A nanobody against a ribbon-helix-helix protein

An arginine, projecting from a helix, sat in the middle of the site we are going to look at. It belonged to the target, a ribbon-helix-helix domain-containing protein from Alphaproteobacteria, and the binder was a 120-residue nanobody. All structures and binding effects here were computed, and none is an experimental finding.

The target sequence: MLKKRSLVVAGHSTSVTLEEEFWVELKRIAALRGQSINQMAAEIDSDRAGNLSSALRVFVLEHLRNEARKD

The starting nanobody: ELQLVESGGGLVQAGGSLTVSCAASGRPLSRLVSGWSRQAPGKERELVAGIDYYDGIDYADTVKGRFTISRDNAKNTLYLQMNSLKPEDTAMYYCAATNPRDGDELPWYWGQGTQVTVSG

Backbone model:
Amino acid sequence: MLKKRSLVVAGHSTSVTLEEEFWVELKRIAALRGQSINQMAAEIDSDRAGNLSSALRVFVLEHLRNEARKD
Amino acid sequence: ELQLVESGGGLVQAGGSLTVSCAASGRPLSRLVSGWSRQAPGKERELVAGIDYYDGIDYADTVKGRFTISRDNAKNTLYLQMNSLKPEDTAMYYCAATNPRDGDELPWYWGQGTQVTVSG
């Protein structure tokens, strides 16, 4: 379930290690917004205090919590 | 294989309303992220509205309050209700869909488009 994924952030190739369900949720959110996954990851990366994998998981968690409030 | 066919475009006066439809076949829209994009002559294609398989909806700022996206799962059809139309809304309107589980990138599937022309 945990897999290494490739991204391009700020013109640099990088990798993150994420569980597949987090990766799928990142792609869903990017698709809904009309963004590429690289564009969305770059926005998340710009303010992170920790590693990128952790920032992406937290982003997914917060997004899902906000979606649940709308229901 | 997913196929998308738009219909319902036409000529409408400014201030008017129009609904465009997208009939999908091959895969259920209820399991996809889908939406509407538009392209005016000489401009880049822009996302207008999206809907996902958790019924989350997103709109471009330029259409919020005027346009409504919806999906009929039984008919496998996506709709865009456009109210208070402006000449600036004149564009080819494209239906699009993707499945986030189809590999590491988002493979978008596109319809042929339906023309909406707002006069006045």

Numbering ran sequentially along each chain, without an antibody scheme. The arginine, target Arg28, was surrounded by the binder's Val33 in CDR1, Asp52, Tyr53 and Tyr54 in CDR2, and Pro100 in CDR3. Each round modified the working design, the best one so far.

We began with Gly50→Tyr in CDR2, where glycine grazed target Leu32. Following this substitution, predicted binding was severely impaired. No reliable pose emerged, perhaps because the ring had no room.

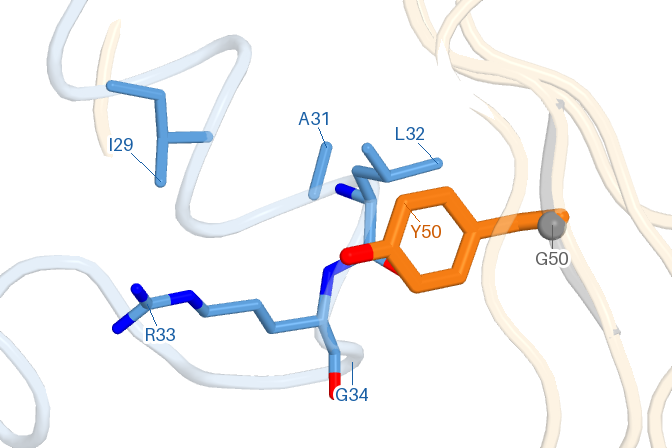
Gly50→Tyr overlaid on the earlier pose near target Leu32, with the old residue gray, the new orange and the target's residues blue. Here and below, any dashes link polar atoms that lie close in one sampled model; some don't hold up in repeat predictions, and the text doesn't count them.

Round two tried Asp102→Glu in CDR3, where aspartate had no steady contact. The variant was expected to bind more strongly, and became the working design. The glutamate only brushed target Lys27, but binder Asp104 gained a salt bridge to target Lys3 while nearing the like-charged target Glu20. Binder Arg101 stopped packing against target Val24. The benefit may have come indirectly, through a resettled loop.

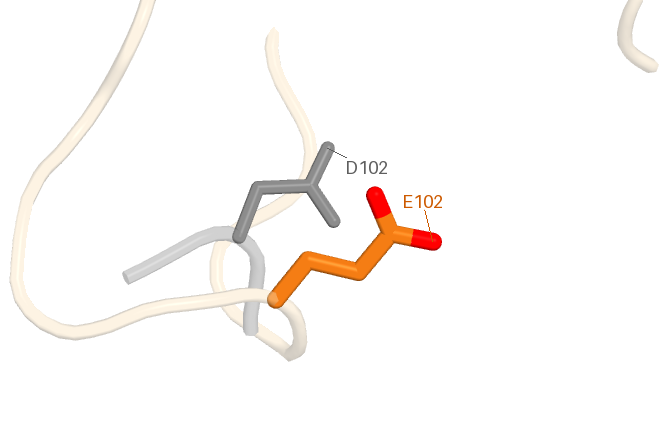
Asp102→Glu, with no target residue close enough to draw.

Next came Pro100→Ile. The proline rested against target Lys27 and Arg28, with a backbone hydrogen bond to Lys27. Modelled target engagement fell sharply. Isoleucine kept those contacts and added target Val24, but binder Asp104 lost its salt bridge and binder Val33 left target Leu32. Proline restricts the backbone, and probably held CDR3 in shape.

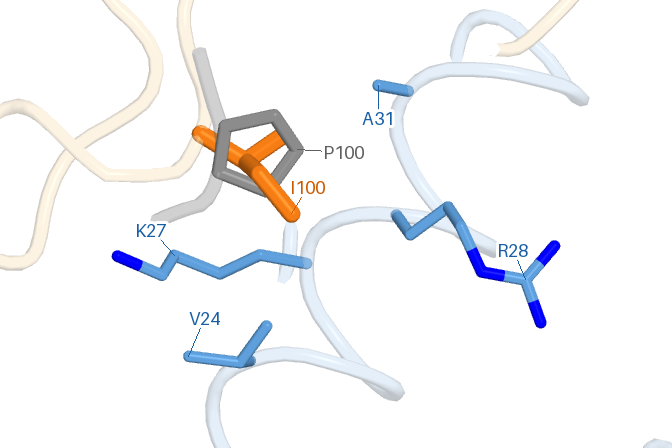
Pro100→Ile beside target Val24, Lys27 and Arg28.

Asp52→Trp replaced a residue that formed a salt bridge with target Arg28, packed against it and Leu32, and lay near the target's acidic Glu67. The complex showed far weaker predicted binding. It had no dependable pose, plausibly because the arginine had lost its charge partner.

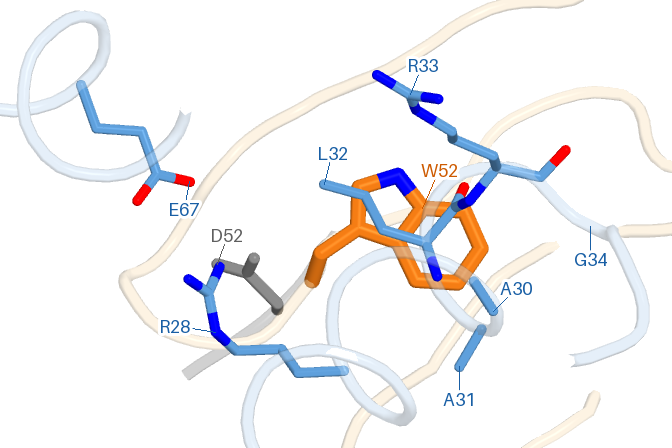
Asp52→Trp overlaid on the earlier pose near target Arg28, Leu32 and Glu67.

Pro100→Met returned to the proline against target Lys27 and Arg28. This variant was expected to bind much more weakly. It could not be placed with confidence, and a flexible side chain presumably could not brace the loop.

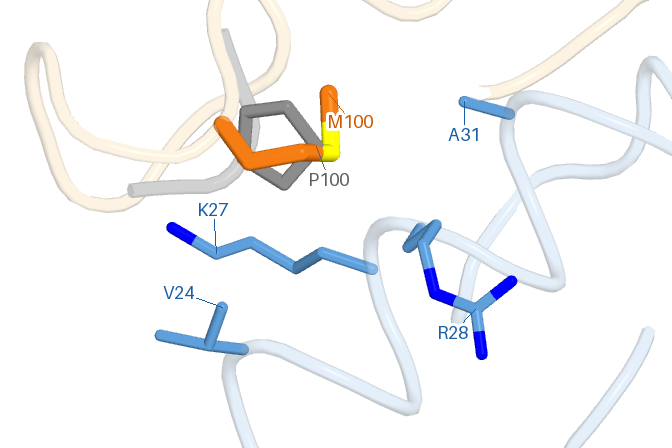
Pro100→Met beside target Val24, Lys27 and Arg28.

Round six made Leu106→Ile in CDR3, where leucine touched target Lys27 and Ala31. Computed engagement was reduced. Isoleucine kept only Lys27, and binder Asp104 lost a backbone hydrogen bond to target Trp23. Branching closer to the backbone likely cost the reach needed to cover the small alanine.

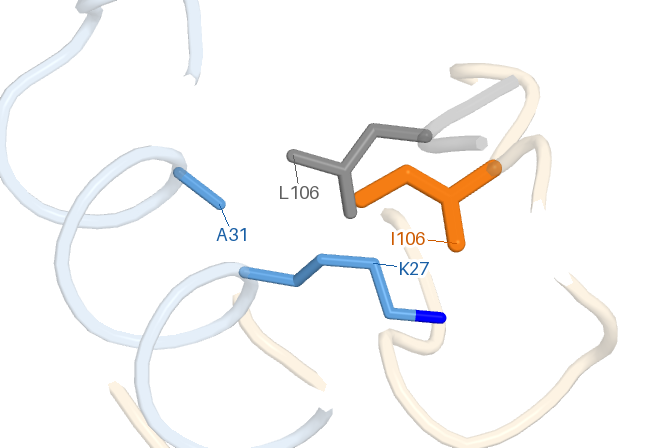
Leu106→Ile beside target Lys27 and Ala31.

Arg101→Tyr changed a CDR3 residue that by now only skimmed target Val24. Predicted binding was essentially unchanged, and the arginine stayed. Tyrosine did pack against the valine, but that extra contact apparently mattered little.

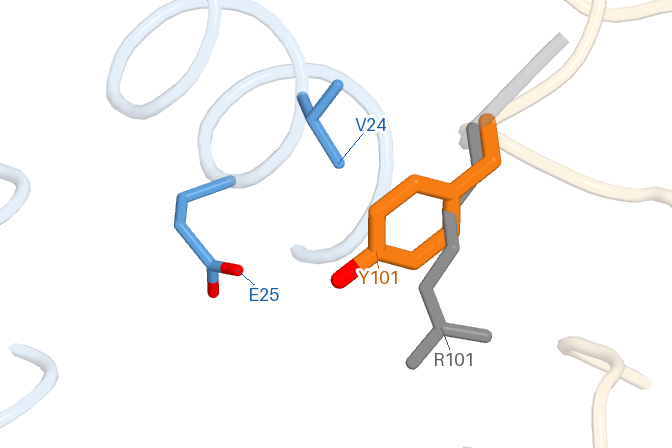
Arg101→Tyr beside target Val24 and Glu25.

Asp58→Asn altered a CDR2 residue lying against target Leu32. The variant was expected to bind more strongly, and was carried forward. Asparagine kept the packing and added a hydrogen bond to that leucine's backbone, although binder Val33 lost touch with the same leucine. A neutral side chain probably suited this greasy spot better, since burying a charge is costly.

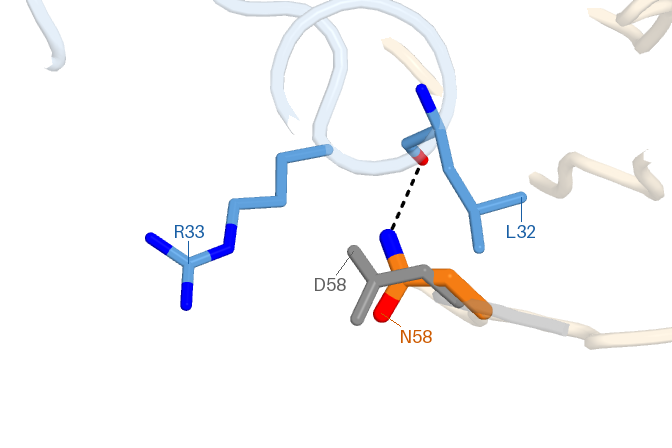
Asp58→Asn beside target Leu32 and Arg33.

Round nine tried Glu105→Gln in CDR3, where glutamate lightly touched target Lys27. Modelled engagement was comparable, so the working design stood. Glutamine made the same light contact, and binder Asp104 no longer lay near target Glu20. The charge at binder position 105 seemed dispensable.

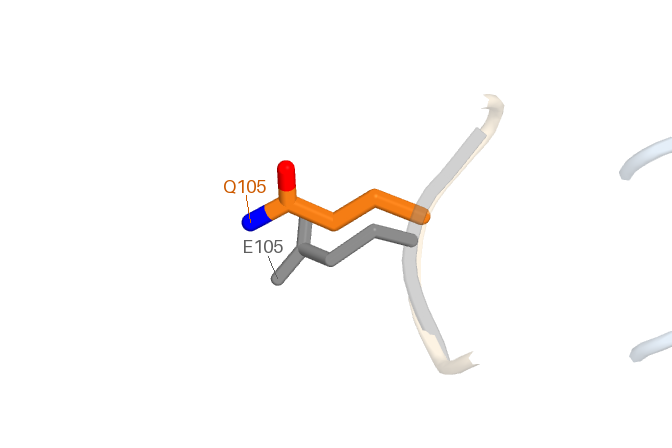
Glu105→Gln, with no target residue within drawing range.

Pro100→Gln put a polar side chain where proline met target Lys27 and Arg28. Following this change, predicted binding was greatly impaired. No trustworthy pose was found, which again suggested that the loop depended on proline's ring.

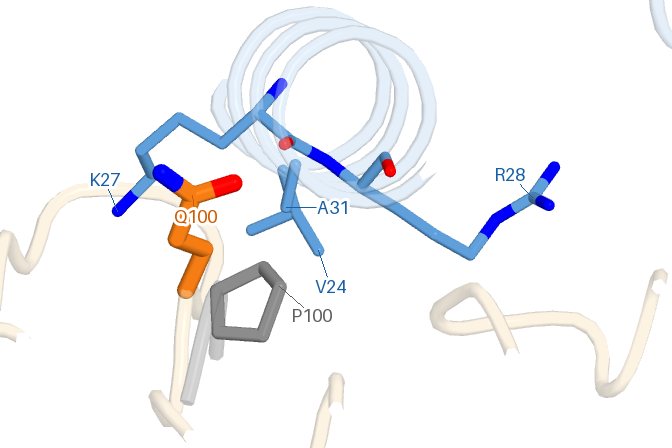
Pro100→Gln overlaid on the earlier pose near target Lys27 and Arg28.

Asp52→Val exchanged the salt-bridge partner of target Arg28 for a small hydrophobic residue. Much weaker binding was expected. The pose was uncertain, and since valine is close to aspartate in size, the missing charge looked a likelier cause than crowding.

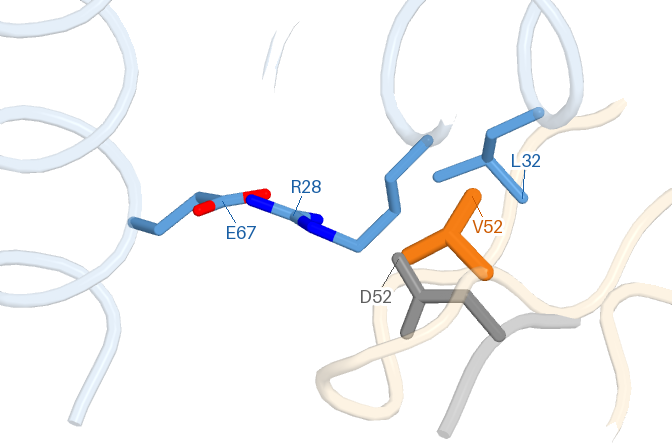
Asp52→Val overlaid on the earlier pose near target Arg28, Leu32 and Glu67.

In CDR1, Val33→Trp enlarged a residue nestled against target Arg28 and Ala31. Computed engagement dropped far below that of the working design. There was no convincing pose, probably because an indole could not fit so close to the helix.

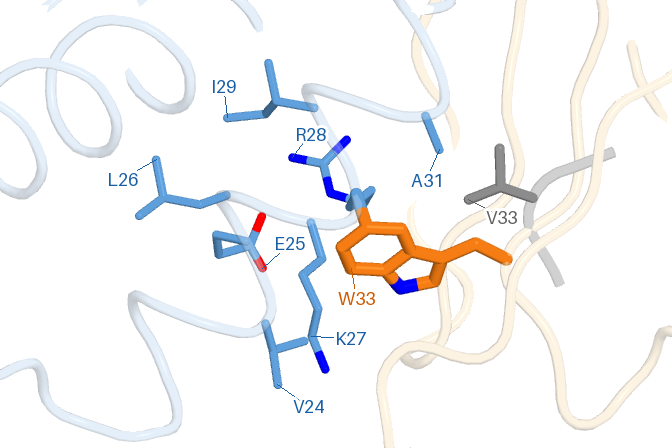
Val33→Trp beside target Lys27, Arg28 and Ala31.

Asp52→Tyr revisited the aspartate touching target Arg28 and Leu32. The complex showed heavily impaired predicted binding. Its arrangement was again unresolved, and a hydroxyl on a large ring was presumably no replacement for a compact carboxylate.

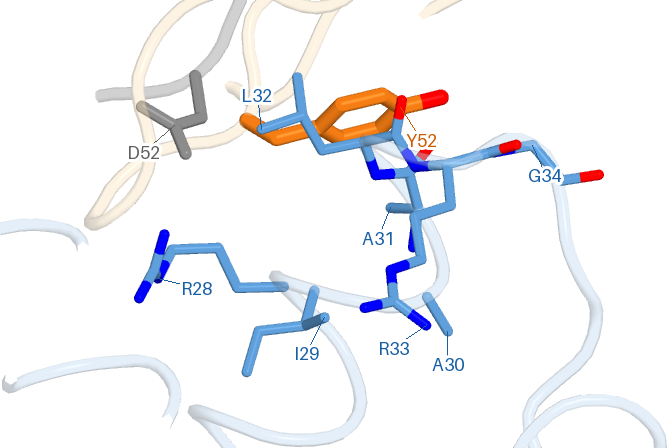
Asp52→Tyr overlaid on the earlier pose near target Arg28 and Leu32.

Val33→Asn made the residue against target Arg28 and Ala31 polar, at a similar size. This variant was expected to bind far more weakly. It gave no reliable pose. Taken with the tryptophan result, this suggested that the position needed to be both small and hydrophobic.

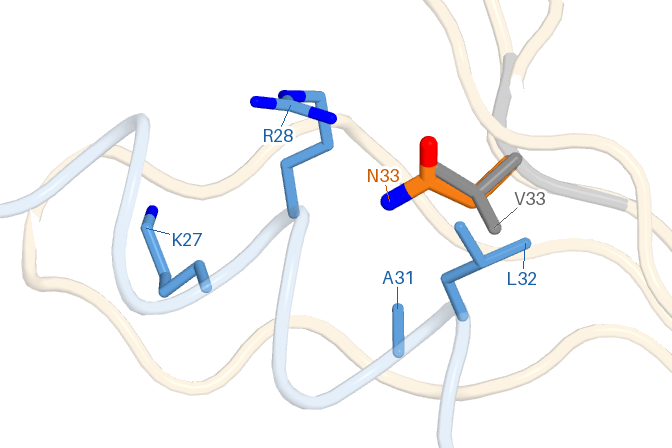
Val33→Asn overlaid on the earlier pose near target Arg28 and Ala31.

Round fifteen made Glu105→Ile, at the glutamate that brushed target Lys27. Modelled engagement was greatly reduced. Isoleucine made no lasting contact, and binder Asp104 was no longer near target Glu20, as with glutamine. The contacts did not explain the loss, though a branched, greasy residue may have disturbed the loop.

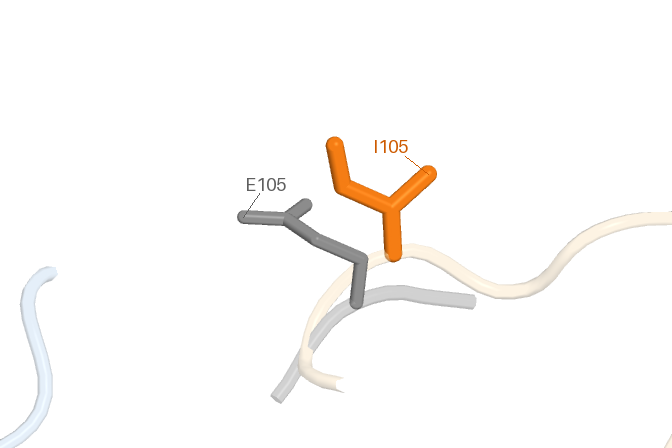
Glu105→Ile, with no target residue near enough to show.

Asp104→Glu lengthened a CDR3 residue that formed salt bridges with target Lys3 and Arg5, made a backbone hydrogen bond to target Trp23 and sat near target Glu20. Following the substitution, predicted binding was severely impaired. Glutamate held no steady contact, the pose shifted, and binder Val33 came off target Arg28. With the charge unchanged, the network apparently depended on side-chain length.

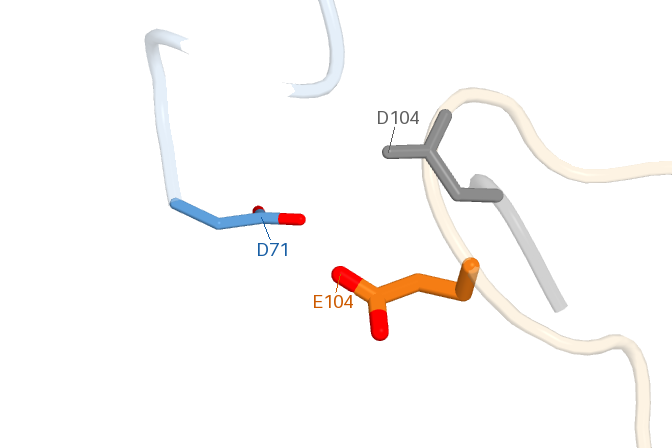
Asp104→Glu, with the old binder overlaid on the new pose and target Asp71 drawn.

Asn58→His replaced the asparagine that packed against target Leu32 and bonded to its backbone. Binding was expected to be on par with the working design, which kept asparagine. Histidine lost the hydrogen bond but lay against target Leu32 and Arg33, and binder Val33 regained that leucine. Either packing compensated, or being neutral mattered more than the bond.

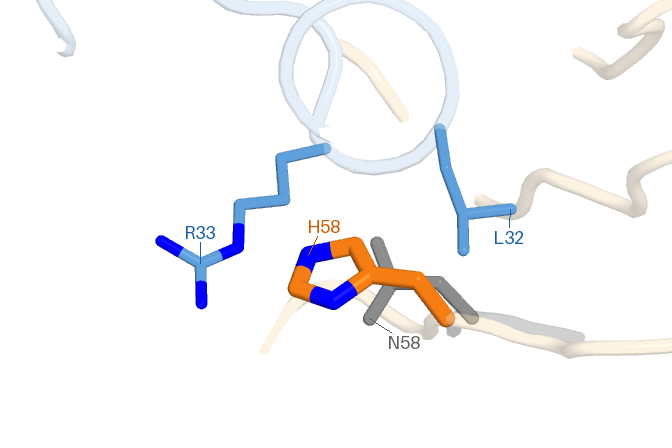
Asn58→His beside target Leu32 and Arg33.

Pro100→Leu again changed the proline resting on target Lys27 and Arg28. Computed engagement fell steeply. Leucine kept the local contacts, and both it and binder Arg101 packed against target Val24. However, binder Asp104 lost its bonds to target Lys3 and Trp23, and the binder's framework Leu47 left target Arg33. As with isoleucine, extra packing seemed unable to repay a disturbed loop.

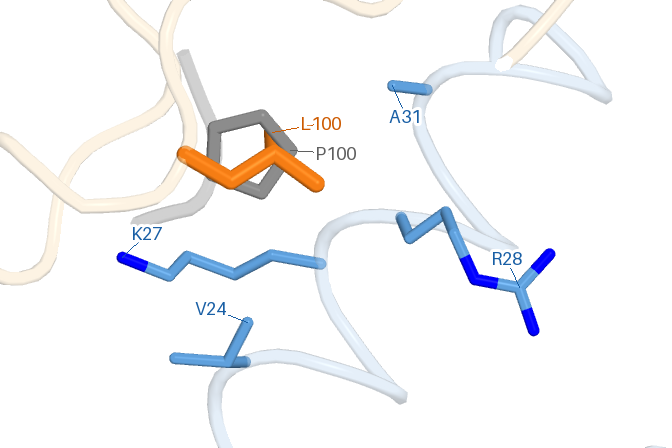
Pro100→Leu beside target Val24, Lys27 and Arg28.

Gly56→Asn added a side chain in CDR2, where glycine just reached target Leu32. The complex showed improved predicted binding, and the substitution was kept. Asparagine packed against target Glu67 and hydrogen-bonded to it, probably giving that acid a partner without adding charge.

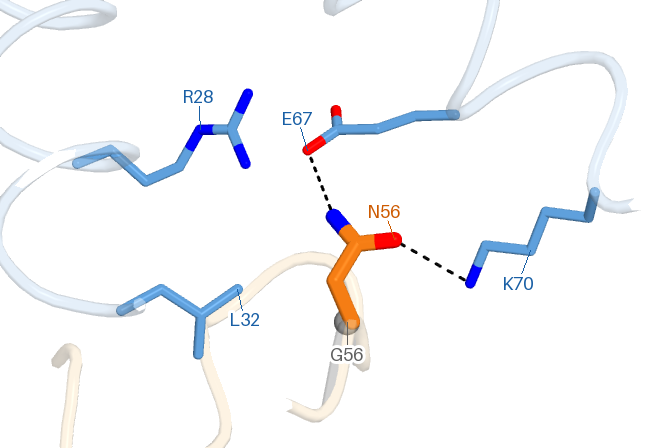
Gly56→Asn beside target Leu32, Glu67 and Lys70.

The best design overall therefore carried Asn at two CDR2 positions and Glu at one in CDR3: Gly56→Asn + Asp58→Asn + Asp102→Glu. It was predicted to bind far better than the start, with a confidently modelled interface.

Its sequence: ELQLVESGGGLVQAGGSLTVSCAASGRPLSRLVSGWSRQAPGKERELVAGIDYYDNINYADTVKGRFTISRDNAKNTLYLQMNSLKPEDTAMYYCAATNPREGDELPWYWGQGTQVTVSG

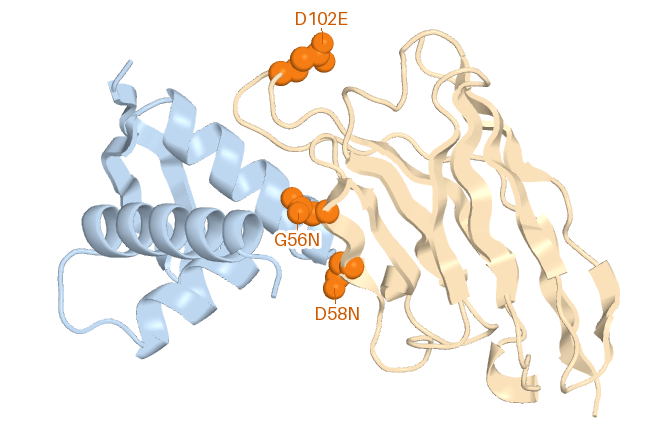
The whole final complex, with the target pale blue, the binder pale orange and the side chains that differ from the start as orange spheres.

So what did this target want? Around target Arg28, the predictions favored a binder with Asp52 to pair with the charge, a small hydrophobic Val33, and Pro100 beside target Lys27. They favored the short acid of binder Asp104 for target Lys3 and Arg5, and binder Leu106 for reaching target Ala31. The binder's Leu47, Tyr53, Tyr54, Gly103 and Trp108 also made contacts but were never varied.

Around that core, the predictions preferred neutral polar residues at binder positions 56 and 58 and glutamate at 102, and tolerated tyrosine at 101 and glutamine at 105. They argued against bulky rings at binder positions 33, 50 and 52, a polar residue at 33, isoleucine at 105 or 106, a longer acid at 104, and giving up either the charge at 52 or the proline at 100.